# Notebook: a nanobody against a DUF3574 domain-containing protein

## The starting design

The target is a DUF3574 domain-containing protein from Planctomycetia, and the binder is a nanobody. Every structure and every effect on binding in these pages is computed by a structure prediction model; none is measured.

Target sequence: MKRKGRRRQSSERVVECSFFIPIRRDANLSDGLPHGSKAWEQLDKAVYDLFEGMTAAPGYHRGFYRDPDTGQRVDDESRQFIVAVPESRLDELRQVLADACGWFFQKCIYLSIAGQVEFVKKP

Starting binder sequence: EVQLVESGGGQVETGGSLRLSCQASGSTDDIEGMAWFRQRPGKEREFVATINAEDGSTTYGSSVKGRFTISRDNAKSTVYLQMNSLKPEDTAVYYCYAVLFGSDSWGQGTQVTVSS

The predicted pose of the binder on its target:
Amino acid sequence: MKRKGRRRQSSERVVECSFFIPIRRDANLSDGLPHGSKAWEQLDKAVYDLFEGMTAAPGYHRGFYRDPDTGQRVDDESRQFIVAVPESRLDELRQVLADACGWFFQKCIYLSIAGQVEFVKKP
Amino acid sequence: EVQLVESGGGQVETGGSLRLSCQASGSTDDIEGMAWFRQRPGKEREFVATINAEDGSTTYGSSVKGRFTISRDNAKSTVYLQMNSLKPEDTAVYYCYAVLFGSDSWGQGTQVTVSS
Repeated sequence: MKRKGRRRQSSERVVECSFFIPIRRDANLSDGLPHGSKAWEQLDKAVYDLFEGMTAAPGYHRGFYRDPDTGQRVDDESRQFIVAVPESRLDELRQVLADACGWFFQKCIYLSIAGQVEFVKKP
Repeated sequence: EVQLVESGGGQVETGGSLRLSCQASGSTDDIEGMAWFRQRPGKEREFVATINAEDGSTTYGSSVKGRFTISRDNAKSTVYLQMNSLKPEDTAVYYCYAVLFGSDSWGQGTQVTVSS
């Protein structure tokens, strides 16, 4: 028999997730130039529809690395986003970020889940 | 989808000028930006110039800045690359590129040859 009048599922642990999206399309997949407004709007919509909120950190995060294929220094800038996600729904966030690789022309997206790092790739 | 056709390539002497055209067809209202790239002999494809479809802002590669100008027509379905003060190192296949939300298109390219 199903529970009648069941209480709302209380207090599943919610974890802080951060992800970084470069402000430019990957130069090996596209033109290396800044994204249009549609990509950012799609991200906002997807996260809002699933988790009803997201915080964008102010400003951009600058980084650089050595491209393992060419040996050249690559400079990048990314926007950081923070979202609180119930532990049972982490795969939904991973799926949004996998789709976002296509929206933003990225090989992968850096995702931190409570301090543990993943790189989410296209499906 | 968007299809791109380049034209205007050819041979020109050092110091000369050429104007490349790129005609877009299909879902052209969805274009977020259009750009020119080139591939010089024995080199990888490199960025030349771009124009943002929303605000018309332009960006240029350092090797062409001040000599090349990207522009769009009023209907925004054709993009041009005016190439002035051409040098032998500008010899390349020039590609038109368009980006849409989540997709992109490349033209087949047009050859530009700058003779000494």

Residues are numbered sequentially along each chain, so the binder's numbers do not follow an antibody numbering scheme.

The binder sits over a patch made of two kinds of surface. One is loop: Arg25, Leu29, Ser30, Asp31, Leu33, Gly36 and Phe105 of the target. The other is helix: Ser37, Lys38, Ala39, Gln42, Gly102 and Trp103.

In the binder's CDR1, Asp30 forms a salt bridge with target Lys38. In CDR2, Thr50 rests on target Leu33. CDR3 supplies the rest. Tyr97 hydrogen-bonds to target Ser30 and lies against it, Val99 touches target Arg25 and Phe105, and Asp104 also meets Phe105. Phe101 reaches the helical side, where it covers Lys38, Ala39, Gln42 and Trp103.

Each mutant below is built on the best design so far and compared with it.

## Thr50Met

Should the binder carry Thr50Met, its affinity for the target is predicted to fall. The starting design stays the best so far.

Thr50 is a small CDR2 residue resting on target Leu33. With Met50, the model finds no placement it can trust, so there are no new contacts to read. Methionine is greasy enough for a leucine neighbor, but it is also longer than threonine, and the extra length may be hard to fit here.

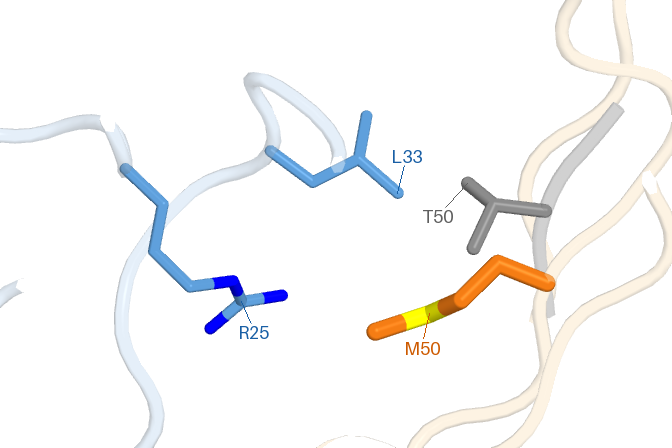
Close-up of Thr50Met with target residues Arg25 and Leu33; the old side chain is gray, the new one orange and the target's residues blue. Throughout, dashed lines are the polar contacts of just the one model drawn; the description keeps to bonds found in a majority of the models.

## Glu32Phe

In the Glu32Phe mutant, recognition of the target is predicted to be far poorer than in the best design so far. The change is dropped.

Glu32, in CDR1, only grazes target Arg25, Gly36 and Lys38 at this stage. Phe32 leaves the model without a dependable pose. Two of those three neighbors are positively charged, so swapping a negative side chain for a neutral aromatic one probably removes a favorable attraction.

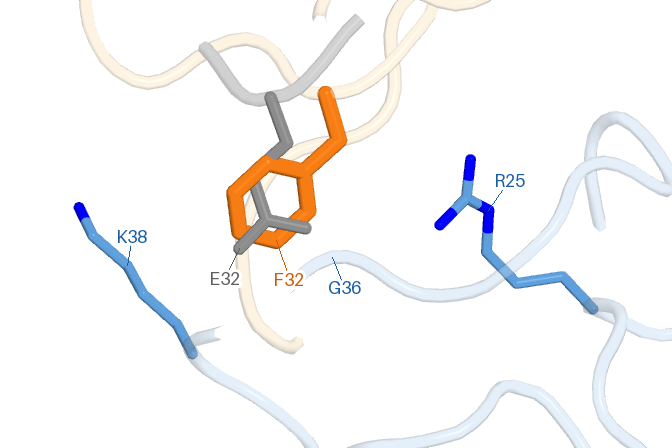
Close-up of Glu32Phe with target residues Arg25, Gly36 and Lys38.

## Asp104Met

Binding of the binder after Asp104Met is predicted to be better than that of the best design so far. The change is kept, and Met104 is present in every mutant from here on unless position 104 is itself altered.

Asp104, in CDR3, lies against target Phe105. Met104 keeps that contact and adds target Ser30. A likely reason for the gain is that a long, nonpolar side chain suits an aromatic ring better than a charged one does.

The whole pose also shifts. Glu32 now rests on target Gly36, and its side chain hydrogen-bonds to the backbone of Ser37 and Lys38. In exchange, Tyr97 no longer lies against Ser30, and Val99 lets go of Arg25 and Phe105. The gain may therefore come partly from this rearrangement.

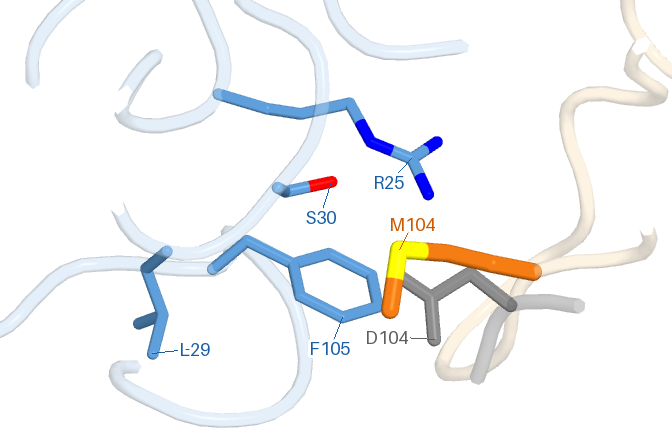
Close-up of Asp104Met with target residues Arg25, Leu29, Ser30 and Phe105.

## Met104Glu

Should the binder carry Met104Glu, its affinity for the target is predicted to fall a long way. Met104 stays.

Met104 touches target Ser30 and Phe105; Glu104 holds only Phe105. The pose shifts again. Glu32 gives up its hydrogen bonds to the backbone of Ser37 and Lys38 and forms a salt bridge with target Arg25 instead, while Val99 returns to Arg25 and Phe105. The new salt bridge evidently does not make up for the losses. As with the original aspartate, a negative charge seems a poor partner for Phe105.

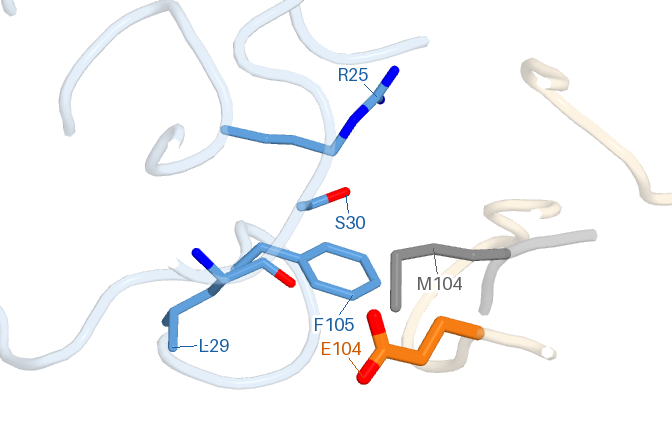
Close-up of Met104Glu with target residues Arg25, Leu29, Ser30 and Phe105.

## Val99Trp

In the Val99Trp mutant, recognition of the target is predicted to be far poorer than in the best design so far. Val99 is retained.

Val99 is a modest CDR3 residue that brushes target Arg25 and Leu33. Trp99 gives no pose the model stands behind. Tryptophan is much larger than valine, and there may simply be no room for it at this point of the interface.

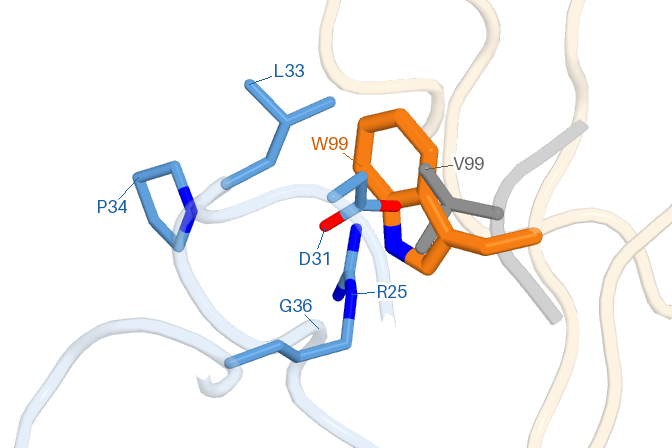
Close-up of Val99Trp with target residues Arg25, Asp31, Leu33, Pro34 and Gly36.

## Phe101Leu

Binding of the binder after Phe101Leu is predicted to be worse than that of the best design so far. Phe101 remains.

Phe101 spans target Lys38, Ala39, Gln42 and Trp103. Leu101 still reaches the last three but loses Lys38. Around it, the salt bridge between Asp30 and Lys38 disappears, Tyr97 leaves Leu33, and Glu32 exchanges its hydrogen bond to the backbone of Ser37 for one to Gly36. Val99 regains Arg25 and Phe105. Leucine is smaller than phenylalanine and has no ring, so it probably covers this patch less fully.

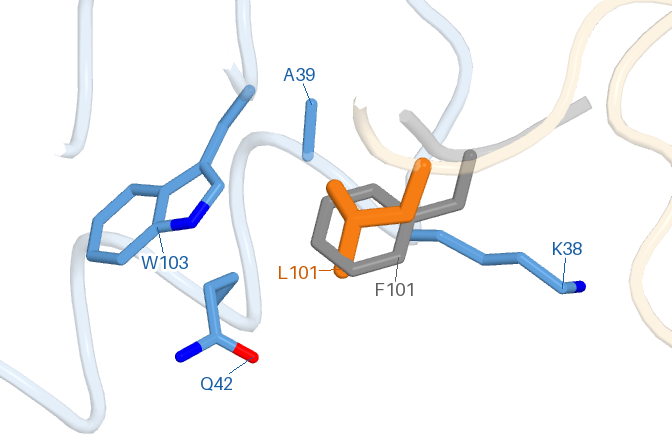
Close-up of Phe101Leu with target residues Lys38, Ala39, Gln42 and Trp103.

## Glu32Met

Should the binder carry Glu32Met, its affinity for the target is predicted to fall sharply. Glu32 stays in place.

In the best design so far, Glu32 lies on target Gly36 and Lys38, and its side chain hydrogen-bonds to the backbone of Ser37 and Lys38. With Met32 the model offers no reliable arrangement. Methionine has a similar reach but no charge and no way to make those hydrogen bonds, which fits the earlier loss with phenylalanine.

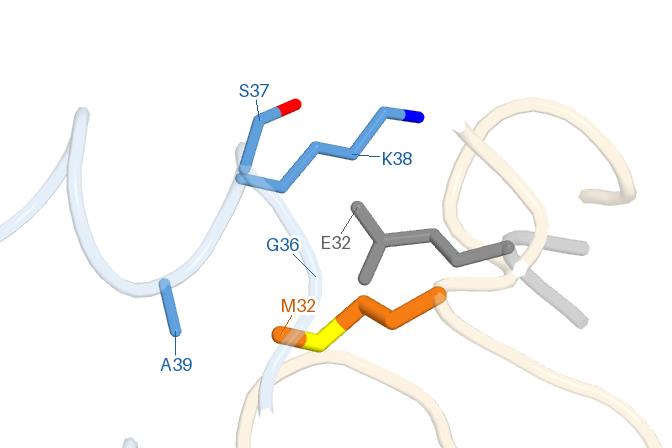
Close-up of Glu32Met with target residues Gly36, Ser37, Lys38 and Ala39.

## Val99Pro

In the Val99Pro mutant, recognition of the target is predicted to be much poorer than in the best design so far. The change is not carried forward.

Val99 still only skims target Arg25 and Leu33. Pro99, like Trp99 before it, leaves the binder without a trustworthy pose. Size cannot be the complaint this time, since proline is not bulky. Its rigid ring restricts the backbone, and that may disturb the shape CDR3 needs.

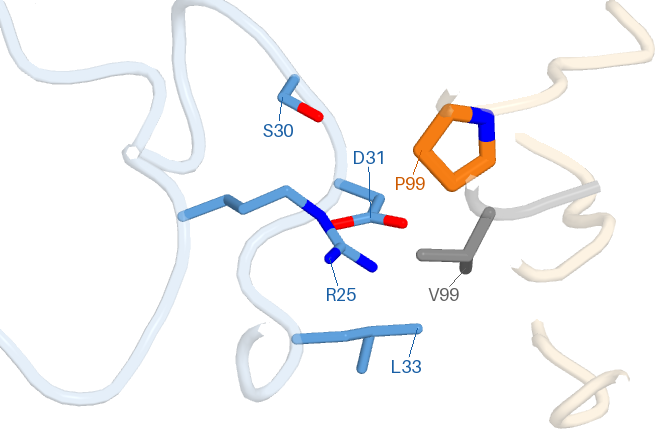
Close-up of Val99Pro with target residues Arg25, Ser30, Asp31 and Leu33.

## Tyr97His

Binding of the binder after Tyr97His is predicted to be better than that of the best design so far. His97 joins Met104 in the design carried forward.

Since the Asp104Met change, Tyr97 hydrogen-bonds to target Asp31 and rests on Asp31 and Leu33. His97 keeps the hydrogen bond and the contact with Asp31 but gives up Leu33. Met104 moves from Phe105 to Asp31, and Thr50 loses its hold on Leu33. There is less contact with Leu33, then, and more attention to Asp31. Histidine is smaller than tyrosine and can carry a positive charge, which may suit an acidic neighbor.

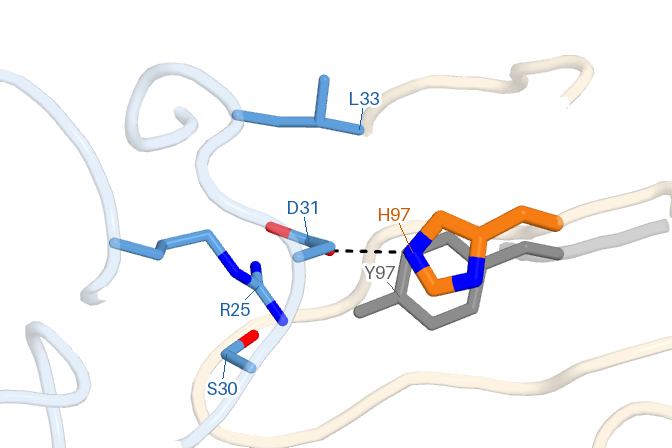
Close-up of Tyr97His with target residues Arg25, Ser30, Asp31 and Leu33.

## Phe101Leu, with His97 in place

Should the binder carry Phe101Leu in this new background, its affinity for the target is predicted to fall by a large margin, more decisively than before. Phe101 stays.

Once again, Leu101 keeps target Ala39, Gln42 and Trp103 and loses Lys38. The salt bridge from Asp30 to Lys38 is replaced by a hydrogen bond from Asp30's backbone. Glu32 loses its bond to the backbone of Ser37, and the backbone of Leu100 loses its hydrogen bond to Arg25. Val99 gains Arg25 and Met104 regains Phe105, without rescuing the mutant. The smaller, ringless side chain again looks like an incomplete cover for the helical patch.

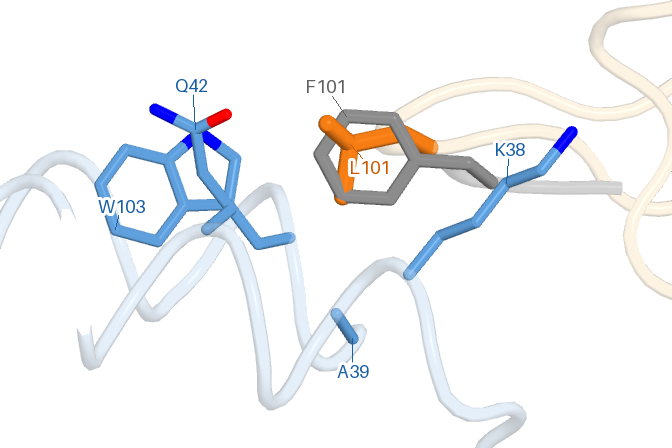
Close-up of Phe101Leu in the His97 background with target residues Lys38, Ala39, Gln42 and Trp103.

## Leu100Phe

In the Leu100Phe mutant, recognition of the target is predicted to be far poorer than in the best design so far. Leu100 is kept.

Leu100 contributes through its backbone, which hydrogen-bonds to target Arg25. In the mutant that bond is gone, and Phe100 merely grazes target Phe105. Glu32 loses its hydrogen bonds to the backbone of Ser37 and Lys38, and the framework residue Phe37 leaves Leu33. A bulkier side chain may push this stretch of CDR3 out of position.

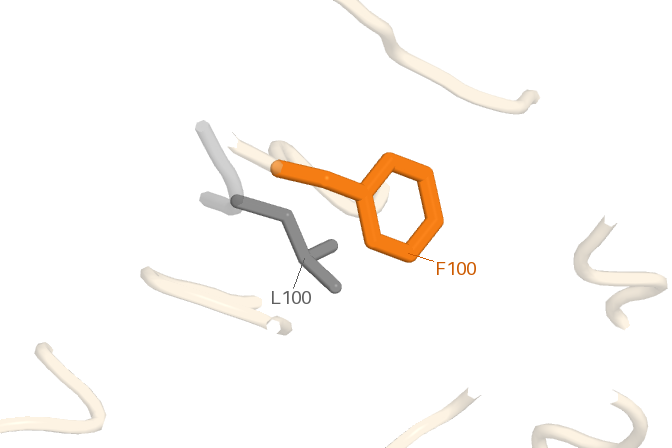
Close-up of Leu100Phe, with no target residue close enough to be drawn.

## Leu100Ile

Binding of the binder after Leu100Ile is predicted to be about on par with that of the best design so far. With nothing gained, Leu100 is kept.

The backbone hydrogen bond to target Arg25 survives with Ile100, and no other contact changes. Leucine and isoleucine are equal in size and similarly greasy, so the swap is likely too mild to disturb the loop.

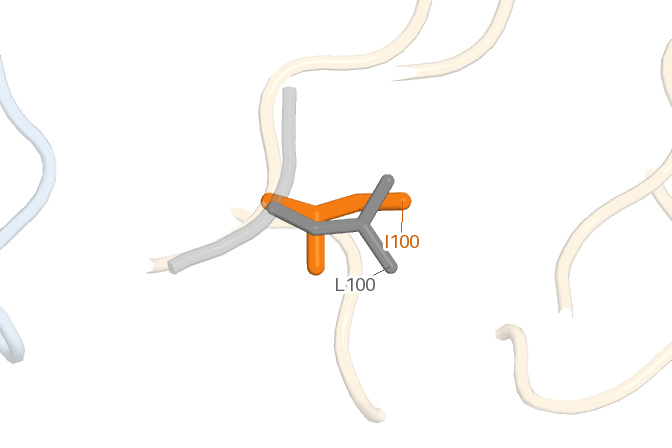
Close-up of Leu100Ile, with no target residue close enough to be drawn.

## Phe101Trp

Should the binder carry Phe101Trp, its affinity for the target is predicted to fall steeply. Phe101 remains.

Trp101 touches the same target residues as Phe101 does: Lys38, Ala39, Gln42 and Trp103. The damage shows elsewhere. The backbones of Leu100 and Ser103 both lose their hydrogen bonds to target Arg25, and Met104 leaves Asp31, while Val99 gains Arg25. The larger ring system may fit the patch only by displacing the loop around it.

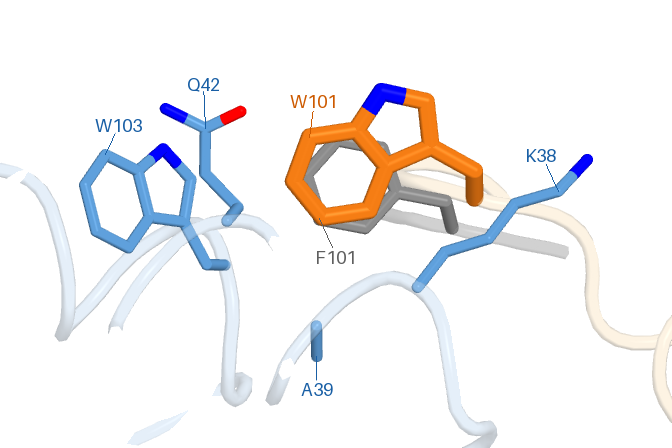
Close-up of Phe101Trp with target residues Lys38, Ala39, Gln42 and Trp103.

## Glu32Asp

In the Glu32Asp mutant, recognition of the target is predicted to be far poorer than in the best design so far. Glu32 is retained.

This change keeps the negative charge and shortens the side chain. Asp32 just skims target Gly36, and the contacts Glu32 made with Lys38 and the backbone of Ser37 are gone. The pose shifts: the backbones of Leu100 and Ser103 release Arg25, and Phe37 leaves Leu33, while Val99 gains Arg25 and Met104 gains Phe105. Charge alone appears insufficient; the reach of glutamate seems to matter too.

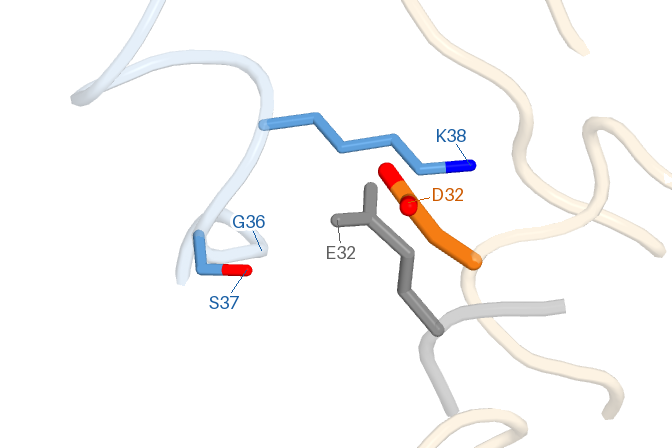
Close-up of Glu32Asp with target residues Gly36, Ser37 and Lys38.

## Phe101Pro

Binding of the binder after Phe101Pro is predicted to be far worse than that of the best design so far. The change is discarded.

Phe101 covers target Lys38, Ala39, Gln42 and Trp103; with Pro101 the model cannot commit to a pose. Proline is small, rigid and not aromatic, so it probably cannot replace that broad cover.

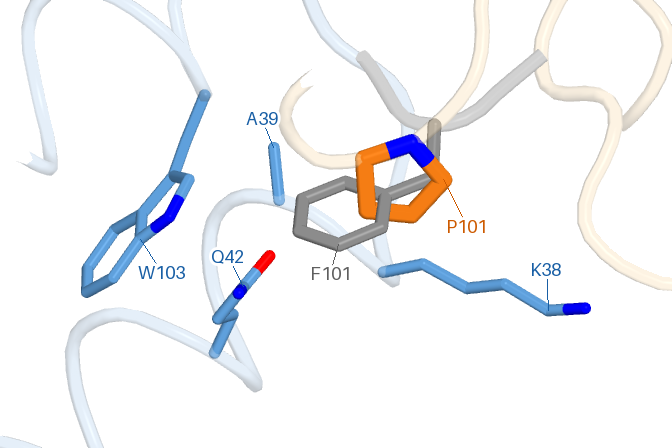
Close-up of Phe101Pro with target residues Lys38, Ala39, Gln42 and Trp103.

## Phe101Ile

Should the binder carry Phe101Ile, its affinity for the target is predicted to drop heavily. Phe101 stays.

Ile101 holds target Lys38 and Trp103 but loses Ala39 and Gln42. The salt bridge from Asp30 to Lys38 goes, as does the backbone hydrogen bond from Leu100 to Arg25. Glu32 trades the backbone of Ser37 for that of Gly36 and Ala39, and Val99 gains Arg25. As with leucine, a greasy side chain without a ring seems too small for the job.

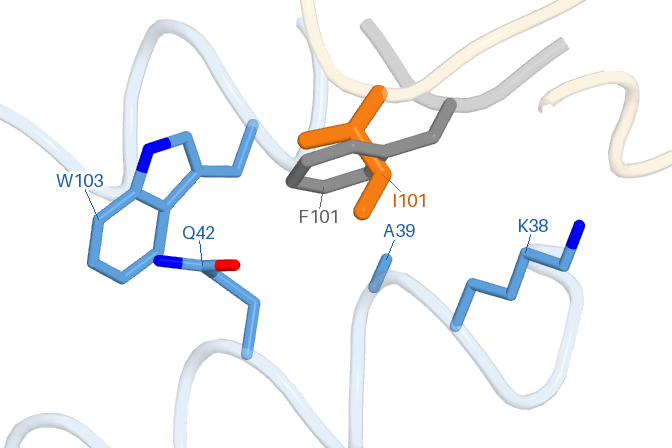
Close-up of Phe101Ile with target residues Lys38, Ala39, Gln42 and Trp103.

## Gly102Met

In the Gly102Met mutant, recognition of the target is predicted to be improved over the best design so far. Met102 is carried forward with Met104 and His97.

The binder's Gly102 has no side chain to offer and only grazes the target's own Gly102, Trp103 and Phe105. Met102 settles firmly against target Gly102 and Trp103. The one recorded loss is the contact between framework Phe37 and target Asp31. A flexible, nonpolar side chain next to a tryptophan plausibly adds buried greasy surface where there was little before.

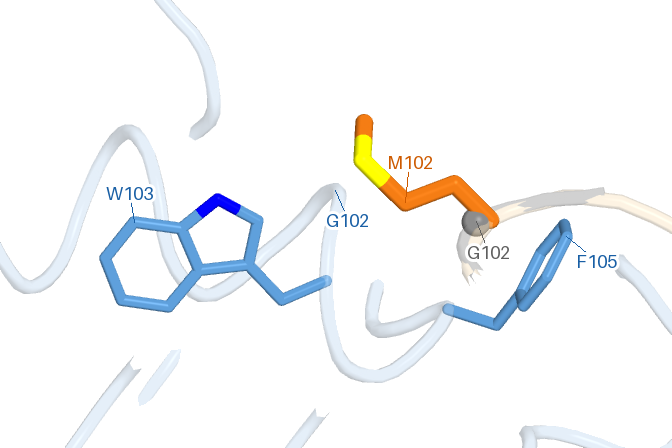
Close-up of Gly102Met with target residues Gly102, Trp103 and Phe105.

## Phe101Glu

Binding of the binder after Phe101Glu is predicted to be far worse than that of the best design so far. Phe101 is kept.

Glutamate might be expected to like target Lys38, one of the residues Phe101 covers. Even so, Glu101 yields no pose worth relying on. A charged side chain is likely a poor substitute for an aromatic one beside Ala39 and Trp103.

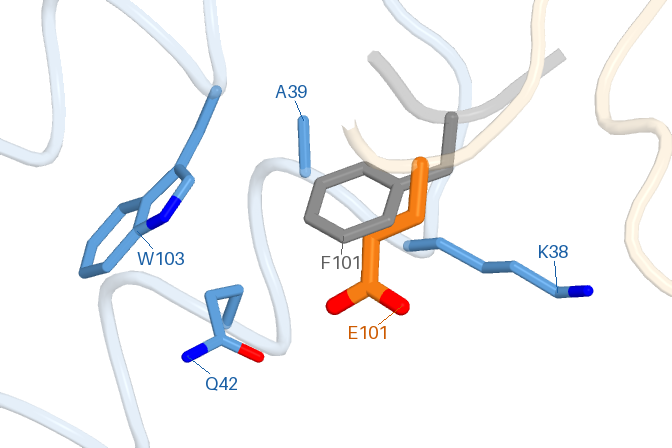
Close-up of Phe101Glu with target residues Lys38, Ala39, Gln42 and Trp103.

## Ser103Asp

Should the binder carry Ser103Asp, its affinity for the target is predicted to hold roughly steady. Ser103 is kept.

The backbone of Ser103 hydrogen-bonds to target Arg25, and the backbone of Asp103 does the same. No other contact changes. The added negative charge might have been expected to help near an arginine, but the prediction shows no clear benefit. The useful interaction here seems to belong to the backbone.

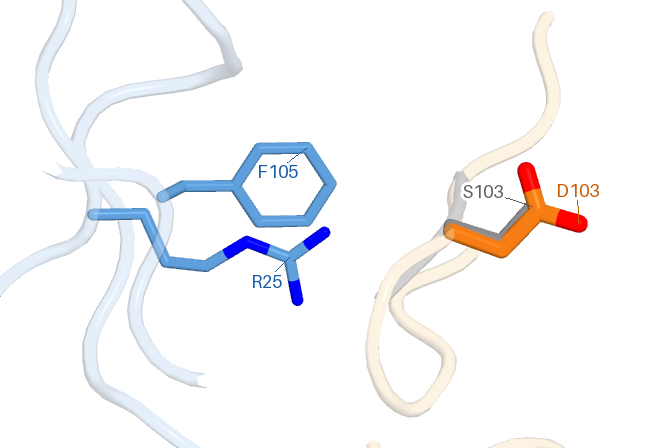
Close-up of Ser103Asp with target residues Arg25 and Phe105.

## The final design

The best design overall carries Asp104Met, Tyr97His and Gly102Met. It is predicted to bind far better than the starting design, and the model is confident in its interface.

Final binder sequence: EVQLVESGGGQVETGGSLRLSCQASGSTDDIEGMAWFRQRPGKEREFVATINAEDGSTTYGSSVKGRFTISRDNAKSTVYLQMNSLKPEDTAVYYCHAVLFMSMSWGQGTQVTVSS

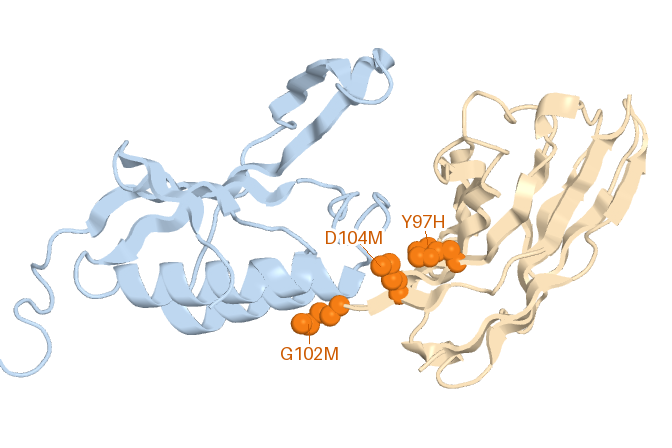
The whole final complex, with the target in pale blue, the binder in pale orange and the side chains that differ from the start as orange spheres.

## What this target wants from a binder

The predictions favor a phenylalanine at 101 above all. It covers target Lys38, Ala39, Gln42 and Trp103, and every replacement tried does worse: leucine, isoleucine, tryptophan, proline and glutamate. The tryptophan result is a warning that keeping the local contacts is not enough if the rest of the loop moves.

They also favor glutamate at 32, where both charge and length appear to count. Its side chain reaches the backbone of target Ser37 and Lys38. Phenylalanine and methionine lack the charge, aspartate lacks the reach, and all three lose heavily. Nearby, Asp30 pairs with Lys38; that position is never varied, so its importance is only suggested.

Along the edge of the site, methionine is favored at 102, against target Gly102 and Trp103, and at 104, where aspartate and glutamate both do worse. Met104 ends up beside Ser30 and Asp31 rather than Phe105, so its value does not rest on one fixed contact. Histidine at 97 is favored over tyrosine next to Asp31, though other contacts move with that change and the cause is less certain.

Positions 100 and 103 serve target Arg25 through their backbones. Isoleucine at 100 and aspartate at 103 are tolerated without clear gain, while phenylalanine at 100 is costly. At 99, valine is favored over both bulky tryptophan and rigid proline. At 50, methionine is worse than threonine, although Thr50 no longer touches Leu33 in the final design.

For a new binder to this patch, then, the predictions favor an aromatic ring over the helical side, a well-placed glutamate beside it, flexible greasy side chains near Trp103 and Ser30, and a CDR3 backbone left free to meet Arg25. They advise against bulk or rigidity where the loop is closely fitted, and against acidic side chains at 101 and 104.